Engineer: A lone glutamate sits among the largely greasy side chains of this site on lipid A deacylase from Pseudacidovorax. The binder is a nanobody.

The target sequence is: MDNRSRQGAGRHLKRRIAPLAFAAAAVLASAHAAAQEQVDEGRRFYVEGGSSVLHTQSTDSLTAGVMLPSQLFPSVPRQAGPLTLYWDLWASHWQAPRPDGSSAGYSQIGATAMWRHLLGEPGTPWFVELGLGGTVMDRLYETPRDRFSTAFQFTEVLGVGYRFGERQAYELSLRLQHFSNAGIKEPNPGANFVKLRFSMAW

The starting binder is: EVQLVESGGGLVQAGGSLRLFCAASGFTFSFFSMAWLRQAPGKRREWVALIFPLGLTNYADSVKDRFTISRDNAKNTVSLQMNSLKPEDTAIYFCARPEPGDSALWGQGTQVTVSS

Folding the sequences together gives this model.
Amino acid sequence: MDNRSRQGAGRHLKRRIAPLAFAAAAVLASAHAAAQEQVDEGRRFYVEGGSSVLHTQSTDSLTAGVMLPSQLFPSVPRQAGPLTLYWDLWASHWQAPRPDGSSAGYSQIGATAMWRHLLGEPGTPWFVELGLGGTVMDRLYETPRDRFSTAFQFTEVLGVGYRFGERQAYELSLRLQHFSNAGIKEPNPGANFVKLRFSMAW
Amino acid sequence: EVQLVESGGGLVQAGGSLRLFCAASGFTFSFFSMAWLRQAPGKRREWVALIFPLGLTNYADSVKDRFTISRDNAKNTVSLQMNSLKPEDTAIYFCARPEPGDSALWGQGTQVTVSS
Repeated sequence: MDNRSRQGAGRHLKRRIAPLAFAAAAVLASAHAAAQEQVDEGRRFYVEGGSSVLHTQSTDSLTAGVMLPSQLFPSVPRQAGPLTLYWDLWASHWQAPRPDGSSAGYSQIGATAMWRHLLGEPGTPWFVELGLGGTVMDRLYETPRDRFSTAFQFTEVLGVGYRFGERQAYELSLRLQHFSNAGIKEPNPGANFVKLRFSMAW
Repeated sequence: EVQLVESGGGLVQAGGSLRLFCAASGFTFSFFSMAWLRQAPGKRREWVALIFPLGLTNYADSVKDRFTISRDNAKNTVSLQMNSLKPEDTAIYFCARPEPGDSALWGQGTQVTVSS
């Protein structure tokens, strides 16, 4: 049982957590064991890094995020035919030149809805995935070549990856990611990145 | 098929309030960002408000603190509460879903007229 108190609580009502906790933690241990069995397919932490491509101003990015089951919001089922659905919640840093020649960093947070398809037979390590999401930056991206007109940016991701390790606990994926404000406001030059992601089940 | 249908427009006096609604169908609504834009007579279409799938919002400076965008994923609706309306808010208001490929799907629009 994690020692990290999530909702805390004082624990006071009685059960929160059921203390047990442990009833609850028997439920939680059963749920944890069952959830651990299930969550090896759903819950992941990752880091990824990449650089701009396709006429985007030279920019590097570093991202960390979590991949969570789509059922976090009960209106979205975890499976849609052959596709596995999940949320990707993340924070990123961009480093790029400014118009005056200095360098600037940008902070970004985002949430991406992801559809994943396994390539081949069940148990195959290979997968492809597509994502659609939204992001917000802490300031407007501005470089000698391009400038965003909005702090929000929508994003699309196409990825191919490989799962490995015991119970496929690790993943490595190559990703192409696009950002734009969908033409809602000009200028809208967009930005394109190639990224490499390493993720692990937790 | 994907559809966005706006409603709730009308005539209102300056200082008044109005609530717009957008009914969405034909897609997995809870996965998409939704936006409101407007076009005043003789002017270009401009962004008003945006709401991300998980509820984070963003507003144009001209409407910040007066307008509130919200969404109901169970009902597949987006709404725009407009308070302290000004004659400058007179426009056709459009519900939009940003699409892959730097574009957006638009509804038909609903007229809002704010009289002095």

Analyst: Every structure and binding outcome here is a computational prediction, and none comes from an assay. Numbering runs sequentially along each chain, not by an antibody scheme. That glutamate is target E156, on a sheet that also carries L132, F152, F154, H178 and S180, beside a loop bearing A182 and I184. Each variant is compared with its parent, the best design so far.

Engineer: Before I order F31→L, does it hurt binding?

Analyst: No, it is predicted to help, and it becomes the parent. In CDR1, F31 lies against target V76, L85, W87, A113 and W115, while leucine keeps only V76 and W115. A smaller hydrophobic group may fit more comfortably, though the contacts alone don't explain the gain.

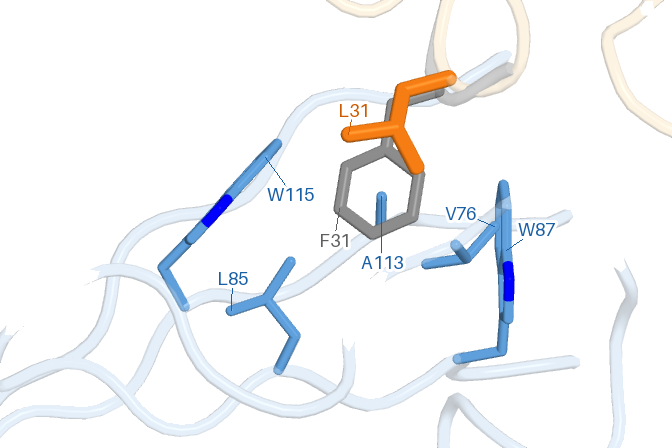
F31→L is shown with the old side chain gray, the new one orange, and target V76, L85, W87, A113 and W115 blue. The close-ups each come from a single predicted structure, whose polar contacts are dashed; a bond that most other predictions lack is treated as absent in the text.

Engineer: Is it true that A35→H binds more poorly than the parent?

Analyst: Yes, far more poorly in the prediction. A35, in CDR1, just grazes target I184, and with histidine the binder cannot be placed reliably. There is probably too little room for a polar ring.

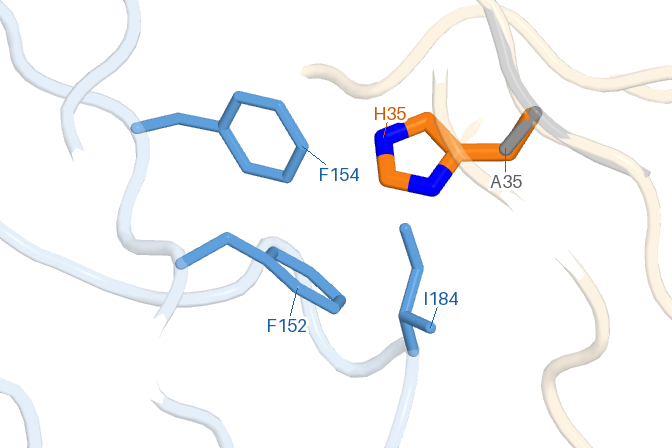
A35→H is laid onto the earlier pose, with target F152, F154 and I184.

Engineer: Is P98→Y likely to hurt the interaction?

Analyst: Yes, it is expected to hurt badly. P98, in CDR3, rests against target F154, whereas the tyrosine variant has no dependable pose. Proline may both shape the loop and supply a compact surface that a large ring cannot mimic.

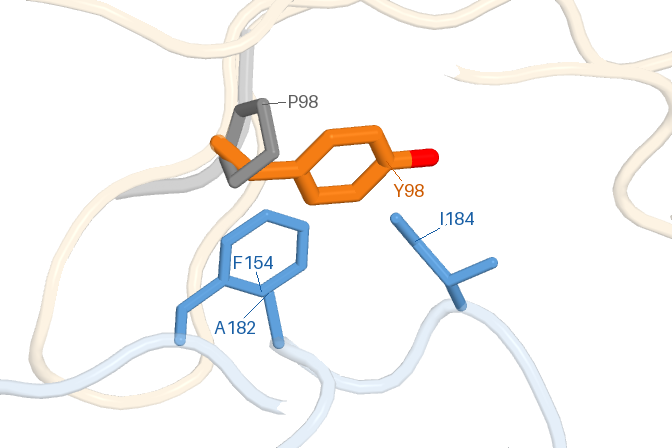
P98→Y is laid onto the earlier pose, with target F154, A182 and I184.

Engineer: Does L50→D make this a weaker binder?

Analyst: Yes, much weaker as modelled. L50, in CDR2, nestles against target F152 and F154, and no convincing complex emerges with aspartate. Burying a charge against those rings is presumably costly.

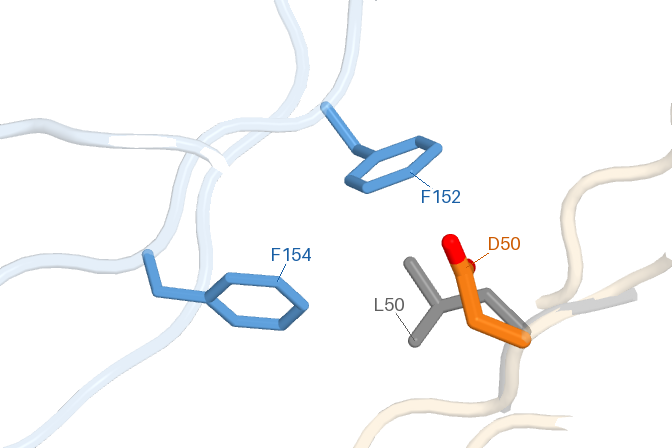
L50→D is laid onto the earlier pose, with target F152 and F154.

Engineer: Before D102→G goes on the order sheet, does it hurt binding?

Analyst: Yes, predicted binding suffers greatly. D102, in CDR3, hydrogen-bonds to target H178 and S180. Glycine has no side chain to do that, and the binder's placement becomes uncertain, suggesting the loss of a polar anchor.

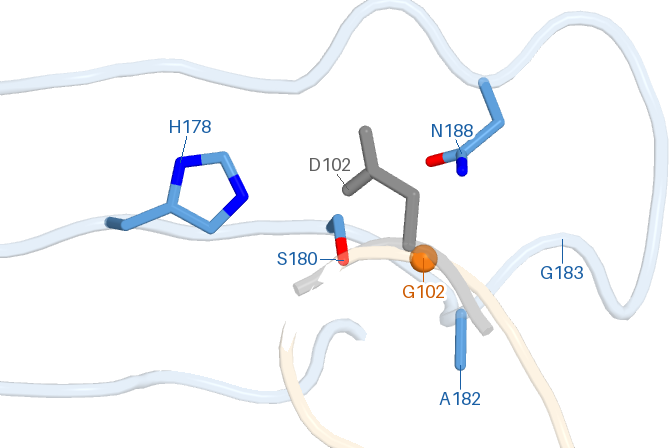
D102→G is shown with target H178, S180, A182, G183 and N188.

Engineer: Would F32→W bind more poorly than the parent?

Analyst: Yes, computed binding is far poorer. In the starting design, F32 of CDR1 leans on target L132. Tryptophan leaves no trustworthy pose, perhaps because its larger ring system doesn't fit.

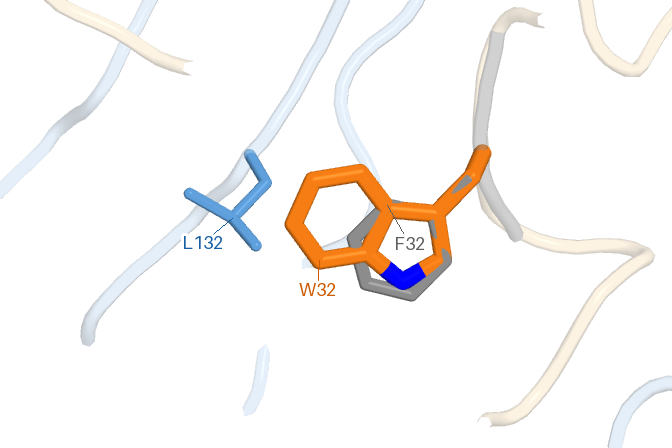
F32→W is laid onto the earlier pose, with target L132.

Engineer: Should I expect S33→P to hurt the interaction?

Analyst: Yes, the predicted loss is large. S33, in CDR1, sits against target F154, and the proline variant finds no clear way to dock. Proline restricts the backbone and removes its amide hydrogen, which could distort this stretch.

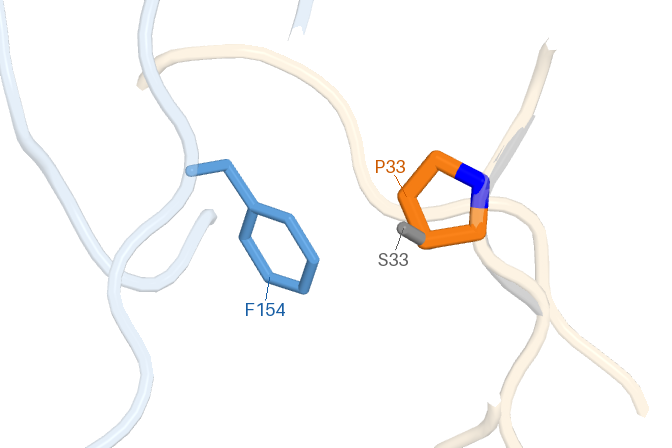
S33→P is laid onto the earlier pose, with target F154.

Engineer: Is the binder weaker with S103→K?

Analyst: Not weaker; it is predicted to be stronger, so the parent now carries F31→L/S103→K. Serine and lysine at this CDR3 position both merely brush target A182, so the contacts don't account for the improvement.

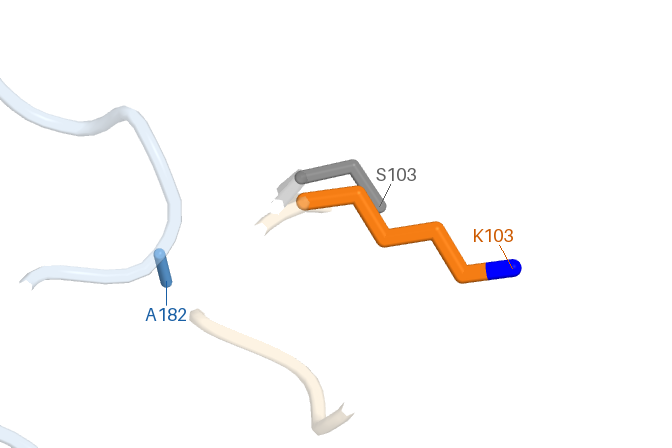
S103→K is shown with target A182, the old binder laid onto the new pose.

Engineer: Before I order L54→V, does binding suffer?

Analyst: No, modelled binding improves, and the replacement joins the parent. Beforehand, L54 of CDR2 contacts target V27 and F73, while valine only skims F73. Extensive contact here seems unnecessary, though why the shorter side chain helps is unclear.

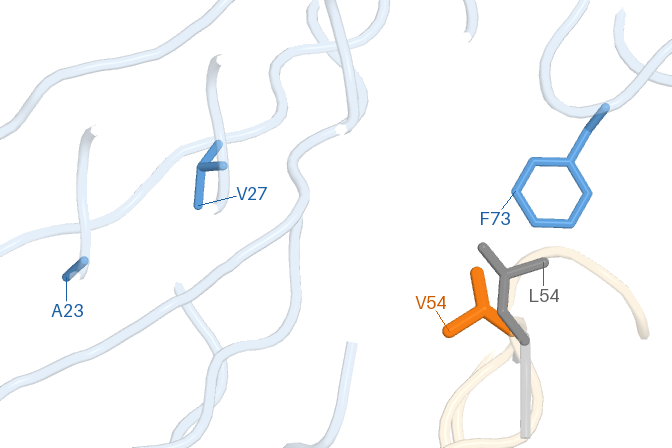
L54→V is shown with target A23, V27 and F73.

Engineer: Is it true that L50→I binds more poorly than this parent?

Analyst: Yes, far more poorly by prediction. Isoleucine still meets target F152 and F154, but other contacts change. Binder F52, V54 and L56 pick up target F154, A111 and I109, respectively, while binder L37, W47 and P100 lose target I184, K185 and L132. Branching nearer the backbone may disturb the wider fit, so hydrophobicity alone seems insufficient.

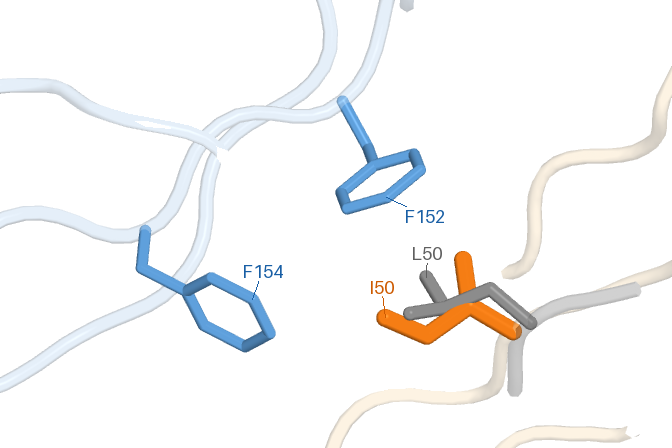
L50→I is shown with target F152 and F154.

Engineer: Is P100→L likely to harm the interaction?

Analyst: Yes, it is expected to. Both residues at this CDR3 position touch target L132 and E156, so the contacts offer no explanation. Proline's rigidity may help hold the loop in shape.

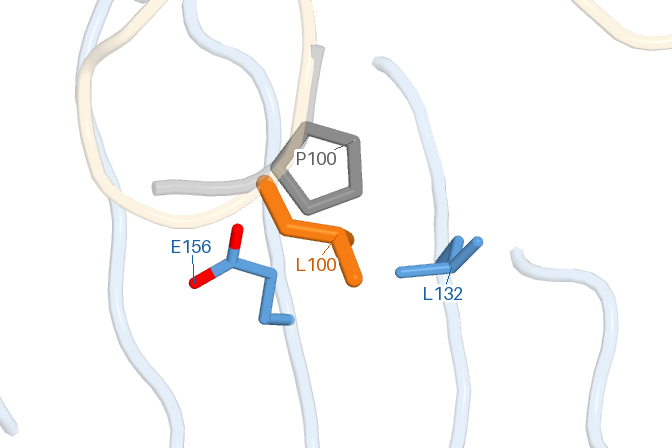
P100→L is shown with target L132 and E156.

Engineer: Does L50→P make a weaker binder?

Analyst: Yes, weaker as computed. Proline keeps contact with target F152 and F154, but the binder shifts. Its L31, F32 and F52 gain target W115, L132 and T135, respectively, while its P98 loses target I184. Again, leucine's particular shape appears to seat the binder better.

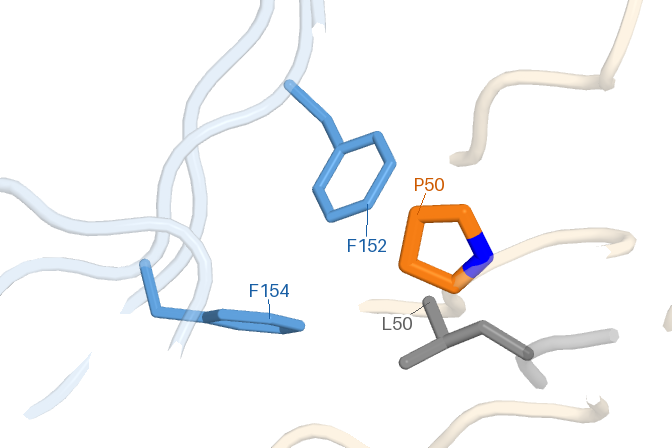
L50→P is shown with target F152 and F154.

Engineer: Before I put T57→N on the order sheet, does it hurt?

Analyst: Yes, predicted binding suffers. Neither residue at this CDR2 position touches the target consistently, but binder F52 loses its contact with target F152. Threonine may support the local backbone, making the effect indirect.

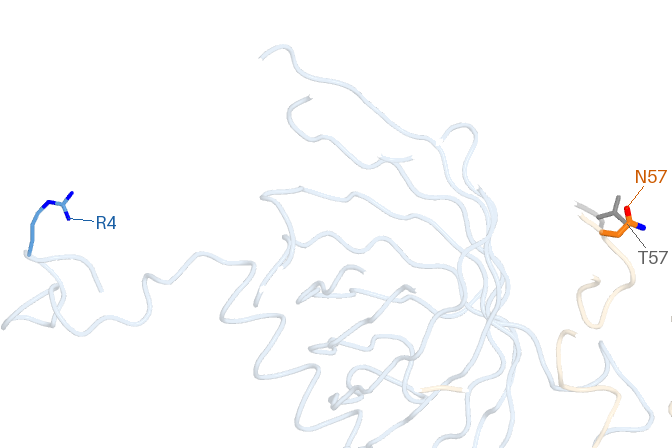
T57→N is shown with target R4.

Engineer: Does E99→R bind more poorly than the parent?

Analyst: Yes, modelled binding is far poorer. Either side chain at this CDR3 position makes only glancing contact with target A182, which leaves the drop unexplained. Reversing the charge might unsettle the loop.

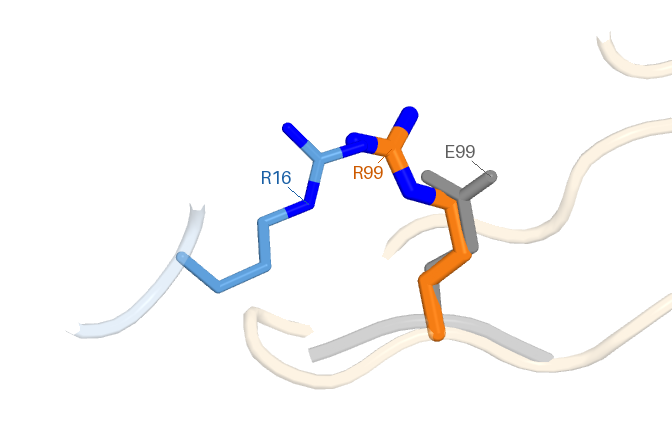
E99→R is shown with target R16, the old binder laid onto the new pose.

Engineer: Is D102→F likely to hurt the interaction?

Analyst: Yes, severely, according to the prediction. Phenylalanine cannot reproduce aspartate's hydrogen bonds to target H178 and S180, and no reliable pose remains. Hydrophobic bulk seems a poor match for this polar patch.

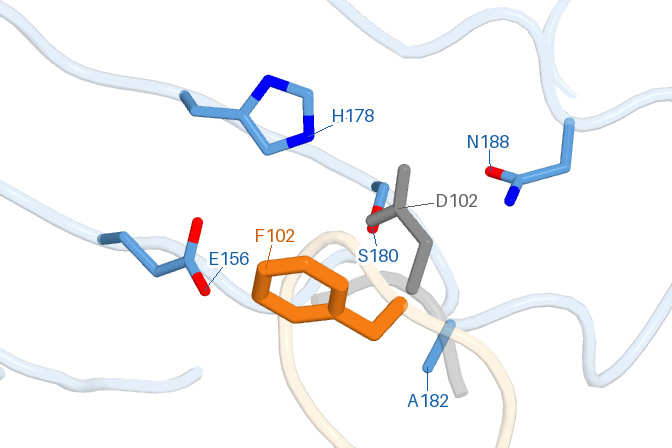
D102→F is shown with target E156, H178, S180, A182 and N188.

Engineer: Does D102→K weaken the binder?

Analyst: Yes, it is predicted to be much weaker. The hydrogen bonds to target H178 and S180 give way to a faint touch on A182, and binder L37 loses target I184. Taken with glycine and phenylalanine, this suggests the position needs a short hydrogen-bond acceptor.

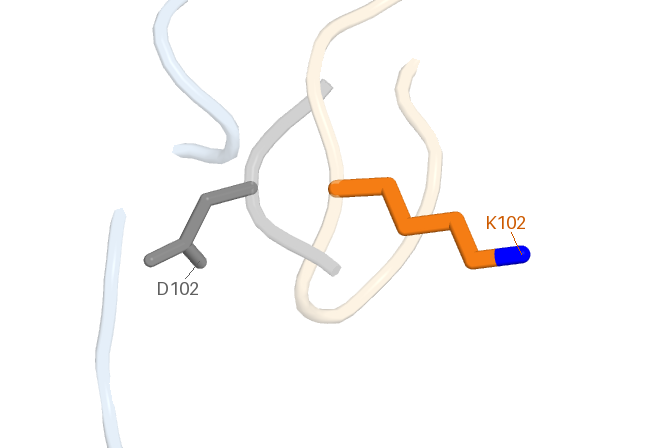
D102→K is shown with the old binder laid onto the new pose and no target residue near enough to draw.

Engineer: Which design comes out best overall?

Analyst: The one carrying F31→L/L54→V/S103→K. It is predicted to bind far better than the start, with moderate confidence in the modelled interface.

Its sequence is: EVQLVESGGGLVQAGGSLRLFCAASGFTFSLFSMAWLRQAPGKRREWVALIFPVGLTNYADSVKDRFTISRDNAKNTVSLQMNSLKPEDTAIYFCARPEPGDKALWGQGTQVTVSS

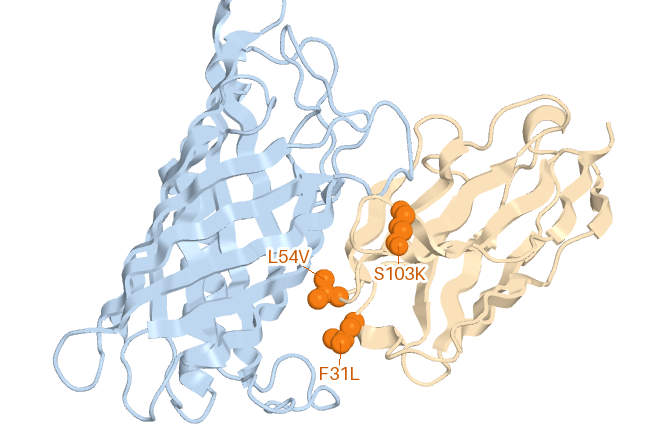
The whole final complex is shown with the target pale blue, the binder pale orange, and the side chains of F31→L/L54→V/S103→K as orange spheres.

Engineer: So what does this target want from a binder?

Analyst: The predictions favor a closely fitted, mostly hydrophobic surface over target F152, F154 and I184. Binder W47, L50, F52 and P98 supply it, along with S33, L37 and N58. At binder position 50, leucine beats aspartate, proline and even isoleucine.

They also favor a polar anchor beside that surface, with binder D102 hydrogen-bonding to target H178 and S180. Nearby, the backbone of binder G101 bonds to target E156, and binder P100 lies against that glutamate and target L132. Toward target F73 and V76, the smaller hydrophobic residues L31 and V54 are preferred on the binder, and lysine is favored at its position 103 for reasons the contacts don't reveal.

On the binder, the predictions argue against added bulk at 32, 35 and 98, proline at 33, and giving up either CDR3 proline or D102. They also favor keeping T57 and E99, even though these make little or no contact with the target.